A nanobody against ribosomal protein S5

Our starting design is a nanobody of 122 residues, modelled against bacterial S5, a protein of the 30S ribosomal subunit.

Target: MAHIEKQAGELQEKLIAVNRVSKTVKGGRIFSFTALTVVGDGNGRVGFGYGKAREVPAAIQKAMEKARRNMINVALNNGTLQHPV

Starting nanobody: QVQLQESGGGLVQAGGSLRLSCAKSGRTDGLEFMGWFRQAPGKEREFVAAIKWSGGSTNYADSVKGRFTILRDKGMNTAYLQMNSLEPEDTAVYYCAALRSDGSSGNQPTFWGQGTQVTVSS

A model of the two together, with the target as the first chain:
């Protein structure tokens, strides 16, 4: 599968899995792909991403975008373990 | 919303085994994956293993394949990491993570536990 090269600004993007999924419809089956990705900034922030599309590259791209979004949201939780539920 | 509590860390000699647990509480709907990451001193947090919550399929980092096994117990809302054949290089804080899905909106928040220390002595 495609491996996303490290970008300027030190984002590290890794593809964890790609899976084909199918749906039975009138006239046959249709296929989609899912991708699970991880993105990190090298400074303690890490995010997961999960994307689905009709083609593998698009599923991966969607997953990477979501992981980058999640990365920003995670950083403060890593540094503040004193918050009660 | 989602709370994760790791346990099972400790000190172990090289070649030994540990089993980490991560109990999940709070809002549990929409869970897509649970997984484990680790961070050694002075290093970036790195992926270790993940399990898809509904189907149970697993993925591992190359450095742990064949030695670590991720498991889940949906009834107990708990993920496990069985770590065998431990090496000093496995020394790290291990963090549990959960990925929820919001469906199509693009929000997939990731929740993290506090971490549990694993130390492997040579």
């Amino acid at each position: 599968m495609a491996h996303i090269e490290k970008q300027a600004g030190e984002l590290q993007e890794k593809l964890i899995a790609v899976n084909r999924v199918s749906k039975t419809v009138k006239g046959g089956r249709i296929f989609s792909f899912t991708a699970l990705t991880v993105v990190g900034d090298g400074n303690g922030r890490v995010g997961f991403g999960y994307g689905k599309a009709r083609e593998v590259p698009a599923a991966i791209q969607k997953a990477m975008e979501k992981a980058r979004r999640n990365m920003i949201n995670v950083a403060l939780n890593n540094g503040t373990l004193q918050h009660p539920v | 919303q989602v709370q994760l509590q790791e346990s099972g860390g400790g000190l172990v000699q090289a070649g030994g085994s540990l089993r980490l647990s991560c109990a999940k509480s709070g809002r549990t709907d929409g869970l897509e994956f649970m997984g484990w990451f680790r961070q050694a001193p002075g290093k970036e947090r790195e992926f270790v293993a993940a399990i898809k919550w509904s189907g149970g399929s697993t993925n591992y980092a190359d450095s742990v394949k064949g030695r670590f096994t991720i498991l889940r117990d949906k009834g107990m809302n708990t993920a496990y990491l069985q770590m065998n054949s431990l090496e000093p290089e496995d020394t790290a804080v291990y963090y549990c993570a959960a990925l929820r899905s919001d469906g199509s909106s693009g929000n997939q928040p990731t929740f993290w536990g506090q971490g549990t220390q694993v130390t492997v002595s040579s």

Numbering is sequential along each chain, with no antibody scheme. Every structure and outcome here is computed, so however reasonable an effect on binding looks, it has not been measured.

The nanobody lies across the target's strands. Its framework residues F37, R45, F47 and W112 cover a largely hydrophobic patch that includes target I16, V38, V46 and F48. Binder E32, F33, K52 and Q108 gather around target Y50, and Q108 also reaches helical K66 and N70 of the target. Each round alters the best design so far, which we call the template.

Round 1. The pair F33->L / G106->L ranks lower than the starting design. In the template, F33 of CDR1 rests against target L36 and Y50, while G106 of CDR3 only grazes target K66 and R69. The variant cannot be placed reliably. Losing the ring or crowding the loop could be responsible, and we cannot separate the two.

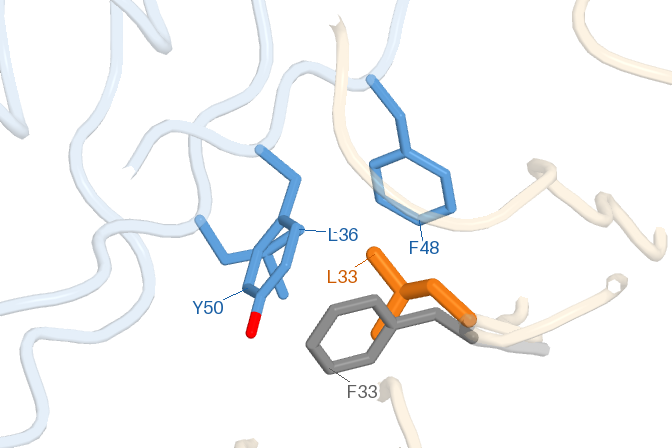
F33->L near target L36, F48 and Y50, with the variant laid onto the earlier pose, the old side chain gray, the new one orange and target residues blue. In every panel, a dashed line is a polar contact in that particular model; the description keeps to bonds found in a majority of the models.

Round 2. With N59->L, predicted binding is reduced. This CDR2 asparagine lies against target I16, which might seem a natural partner for leucine. Yet the variant finds no dependable position on the target, and the contacts do not tell us why.

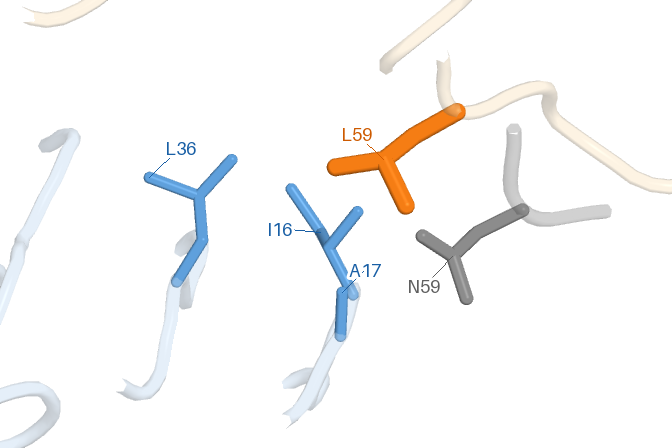
N59->L beside target I16, A17 and L36.

Round 3. L99->E is disfavored by the calculation. The CDR3 leucine sits against the ring of target F48, and with glutamate no convincing complex emerges. The likely cost is bringing a charge, which prefers water, onto a hydrophobic surface.

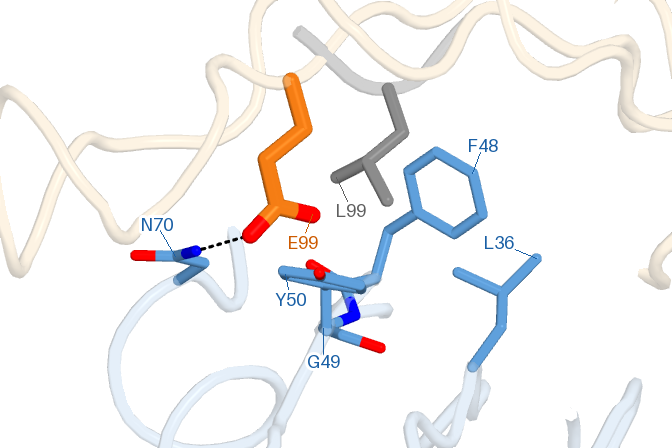
L99->E with target F48, G49 and Y50 among the residues drawn.

Round 4. P109->Y comes out ahead in the prediction and becomes the template. The CDR3 proline only brushes target N70, whereas tyrosine leans on target N73. The nanobody resettles, with its K52 now lying against target Y50 and its Q108 giving up a backbone hydrogen bond to target N70. The benefit may come from the new contact or from freeing the loop of proline's constraint.

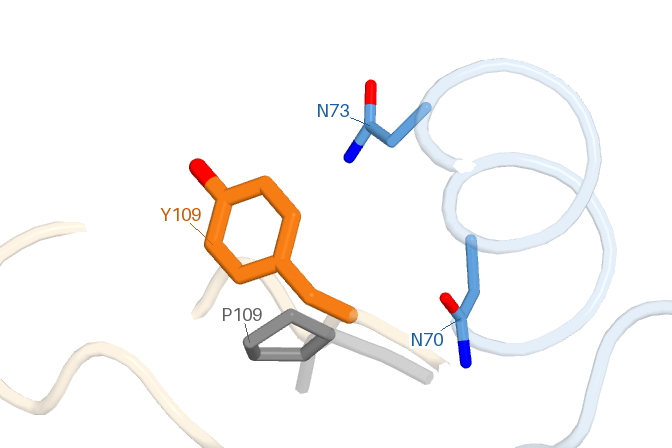
P109->Y near target N70 and N73.

Round 5. F33->H / Y109->W gives a poorer predicted binder. Histidine keeps the phenylalanine's contacts with target L36, F48 and Y50, though it is more polar. Tryptophan leaves target N73 and just skims N70. As the binder moves, its G106 backbone gains a hydrogen bond to target K66, and its K52 stops lying against target Y50. Either substitution could account for the drop.

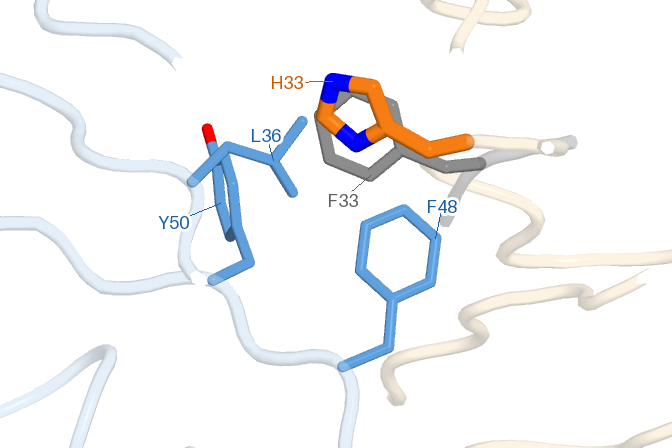
F33->H among target L36, F48 and Y50.

Round 6. F33->T ranks lower. Where phenylalanine spans target L36, F48 and Y50, threonine reaches only F48. With the position changed by itself, we can infer that a short, partly polar side chain leaves too much of this hydrophobic surface uncovered.

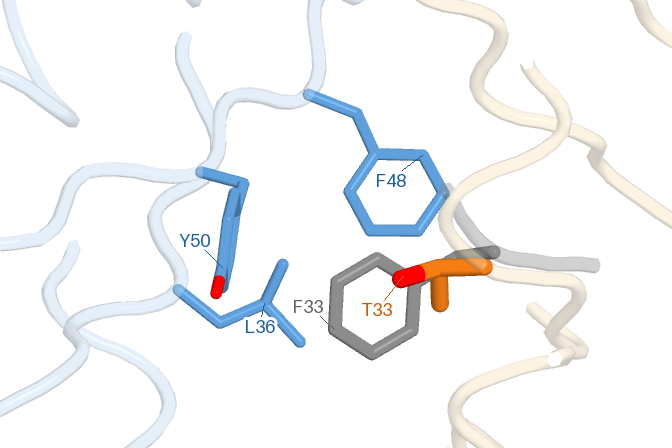
F33->T facing target L36, F48 and Y50.

Round 7. Predicted binding is greatly reduced by T110->F. This CDR3 threonine sits between strand and helix, touching target F48 and hydrogen bonding to its backbone and to target N70. A phenylalanine side chain cannot make such bonds and needs much more room, which plausibly explains why the variant has no trustworthy placement.

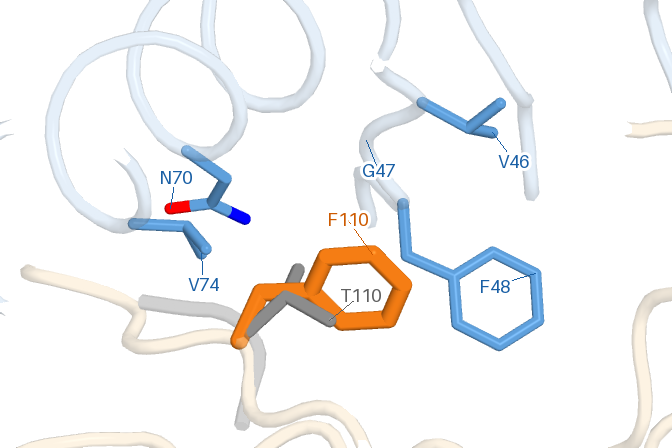
T110->F near target G47, F48, N70 and V74.

Round 8. F111->V leaves predicted binding essentially unchanged, and the template keeps phenylalanine. The CDR3 ring only brushes N77 in a target loop, and valine makes no lasting contact. In this arrangement, there seems to be little to lose here.

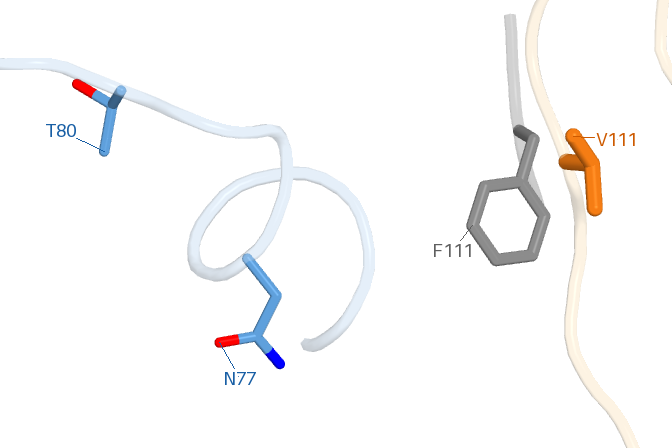
F111->V near target N77 and T80.

Round 9. G106->Q / Q108->W comes out far behind in the prediction. Binder G106 is at the fringe, just reaching target K66, but Q108 hydrogen bonds to the backbone of target Y50 and lies against Y50 and K66. The variant cannot be positioned with any certainty. A bulky indole could disrupt that arrangement, although the loss of a flexible glycine may also matter.

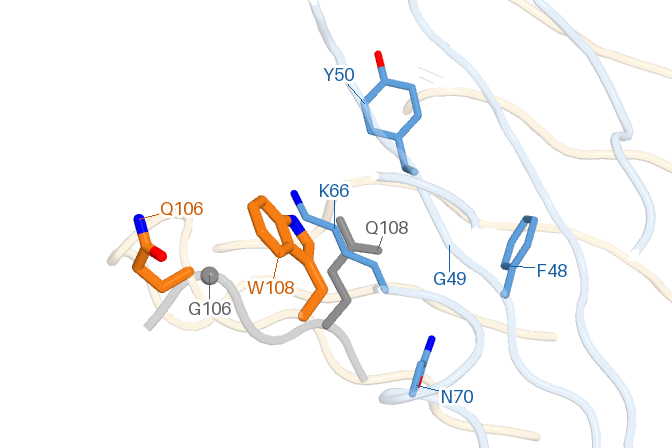
G106->Q / Q108->W near target Y50, K66 and N70, with the variant laid onto the earlier pose.

Round 10. Q108->N ranks about level with the template, so glutamine stays. The shorter amide keeps the hydrogen bond to the target Y50 backbone and the contacts with Y50 and K66. The binder adjusts, bringing its L99 against target Y50 and its G106 backbone into a hydrogen bond with target K66. Meanwhile, binder K52 loses packing with target Y50, and T110 loses side-chain hydrogen bonds to the target's F48 backbone and N70. These changes appear to cancel.

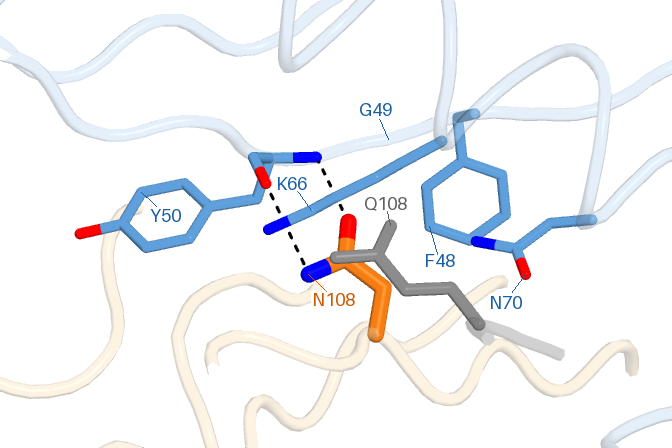
Q108->N beside target Y50, K66 and N70.

Round 11. T110->N is a much better predicted binder and takes over as the template. Asparagine preserves the hydrogen bond to the backbone of target F48 and lies against F48 and N70, though the hydrogen bonds to N70 disappear. The nanobody reseats itself so that its A97 and W112 meet target F48 and its L99 meets target Y50. Perhaps the small amide holds the strand at a distance that lets these neighbors close in.

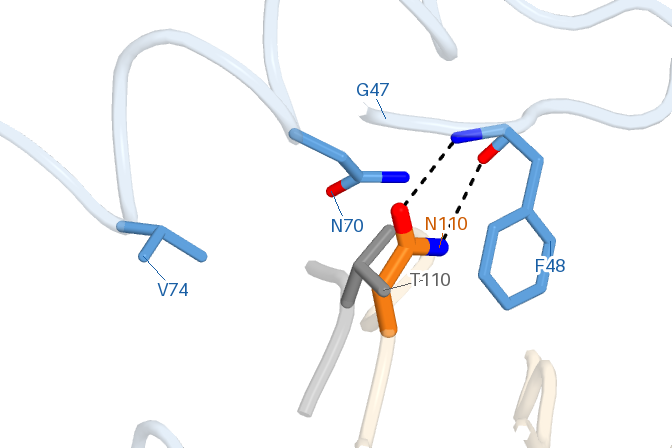
T110->N among target G47, F48, N70 and V74.

Round 12. L99->Y ranks far lower. Tyrosine retains leucine's contacts with target F48, G49 and Y50 and even adds a hydrogen bond to the Y50 backbone. The binder moves, its F33 gaining target F48 and its F47 gaining target L36, while its E32 loses target Y50. These contacts do not explain so large a fall, though the ring may force a less comfortable fit.

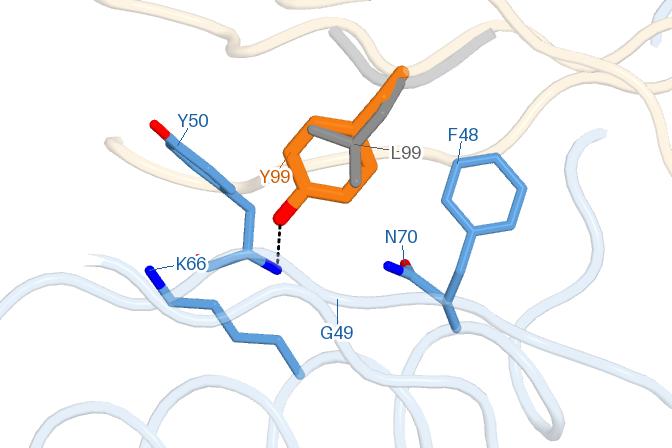
L99->Y beside target F48, G49 and Y50.

Round 13. For Y109->S, the prediction is about the same, and tyrosine is retained. In this template the tyrosine only grazes target N70, as does serine. The ring therefore seems dispensable by now, which fits the idea that removing proline was what helped in round 4, without proving it.

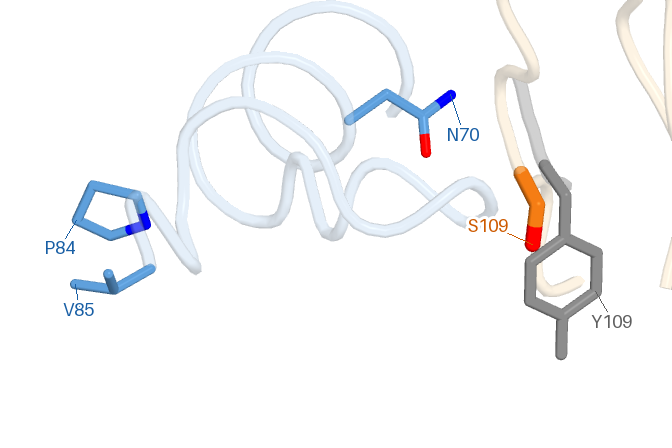
Y109->S with target N70, P84 and V85.

Round 14. The calculation strongly disfavors L99->F. Leucine fits against target F48, G49 and Y50, but phenylalanine leaves the model without a settled complex. Since tyrosine also fares badly, being hydrophobic is apparently not enough: the site seems to suit a branched aliphatic shape better than a broad ring.

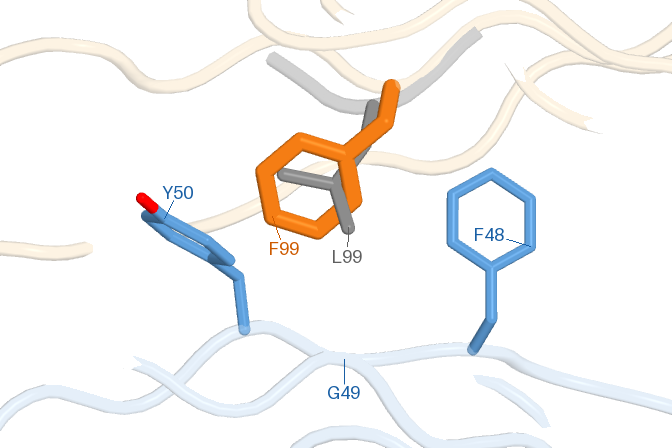
L99->F against target F48, G49 and Y50.

Round 15. N110->R makes a much poorer predicted binder. Arginine keeps asparagine's hydrogen bond to the target F48 backbone and its contacts with F48 and N70. The nanobody is displaced, with its E32 hydrogen bonding to target Y50, its W112 reaching target I72, and its K52 no longer resting on target Y50. The hydrogen bond alone evidently does not suffice, and a long, charged side chain may be hard to accommodate here.

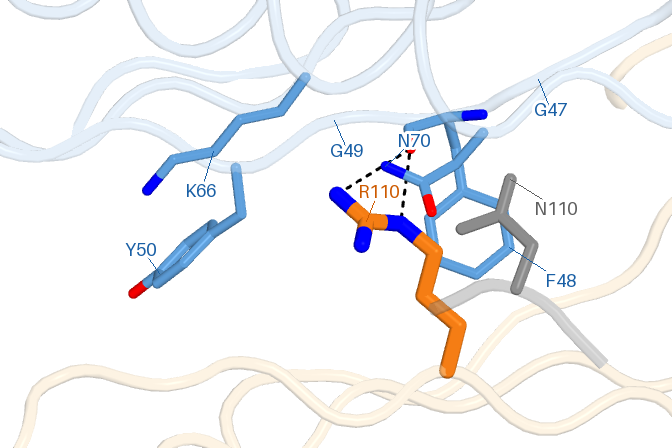
N110->R near target F48, Y50, K66 and N70.

Round 16. Predicted binding is improved by A50->L / N59->F, and both CDR2 substitutions enter the template. Alanine scarcely reaches target L36, whereas leucine lies against L36 and F48. Phenylalanine keeps asparagine's contact with target A17 and adds L36, while binder L99 loses touch with target Y50. Fuller hydrophobic cover of the strands is a likely explanation, but neither substitution is tested alone.

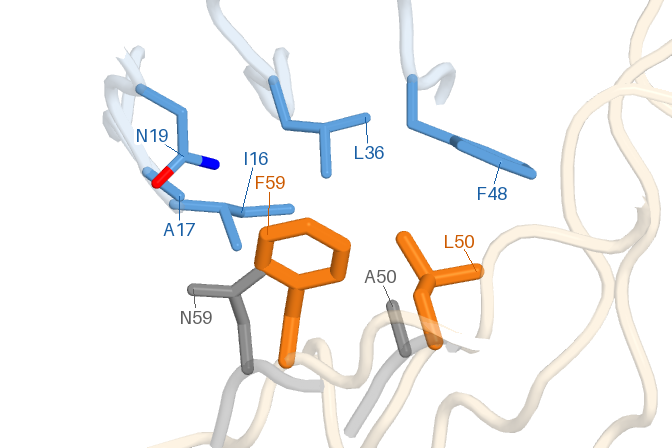
A50->L / N59->F over target A17, L36 and F48.

Round 17. F33->W comes out behind in the prediction. Tryptophan meets target L36 and Y50 just as phenylalanine does, but neighboring binder K52 loses its contact with Y50. The larger ring may crowd that corner. Together with the threonine result, this suggests phenylalanine is close to the size the site accepts.

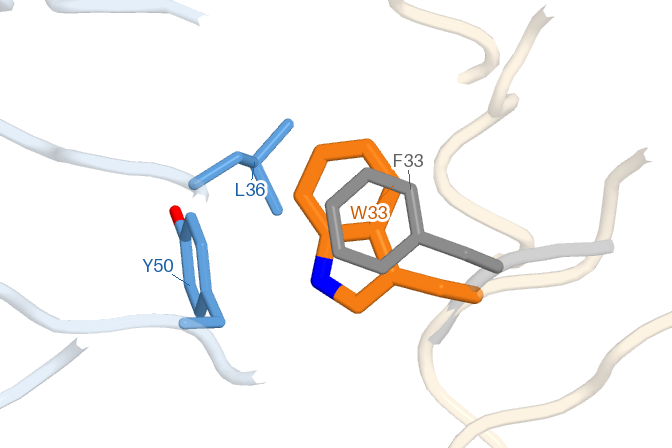
F33->W against target L36 and Y50.

Round 18. L50->A / N110->A ranks far below the template. Back at alanine, binder position 50 loses target F48 and hardly reaches L36. Alanine at 110 still touches target F48 and N70 but cannot hydrogen bond to the F48 backbone, and the nanobody changes position. Both losses plausibly count, in shares we cannot assign.

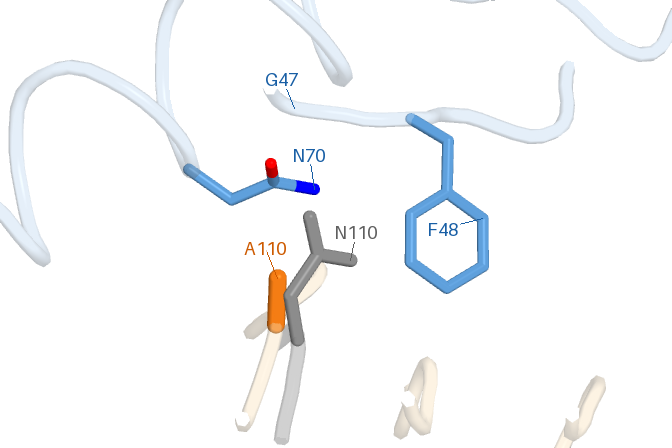
N110->A near target G47, F48 and N70.

The overall best is the design from round 16, carrying A50->L / N59->F / P109->Y / T110->N. It ranks far higher than the starting design, and its interface is modelled with confidence.

Final nanobody: QVQLQESGGGLVQAGGSLRLSCAKSGRTDGLEFMGWFRQAPGKEREFVALIKWSGGSTFYADSVKGRFTILRDKGMNTAYLQMNSLEPEDTAVYYCAALRSDGSSGNQYNFWGQGTQVTVSS

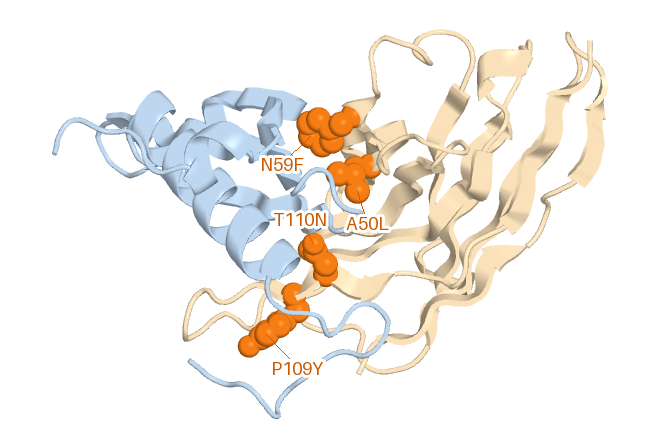
The whole final complex, with the target pale blue, the binder pale orange and side chains that differ from the start as orange spheres.

So what does this target want? The predictions favor close hydrophobic cover of its strands, centered on target F48 and L36. Binder F37, L50, A97, L99 and W112 surround target F48, while binder F33, L50 and F59 cover target L36. Shape matters: phenylalanine is preferred at 33 and leucine at 99, and leucine at 50 with phenylalanine at 59 is favored as a pair.

The predictions also favor uncharged amides that hydrogen bond to the target's backbone: asparagine at binder position 110 for target F48, and glutamine or asparagine at 108 for target Y50. Binder positions 109 and 111 look more forgiving, accepting serine and valine in the templates where they are tried.

What the calculation disfavors is charge or an aromatic ring at binder position 99, a bulky side chain at 110, threonine or tryptophan at 33, and leucine alone at 59. Extra bulk at 106 and 108 is suspect too, though tested only in combinations. On this surface, a side chain that fits tends to fare better in the prediction than one that merely adds size or another hydrogen bond.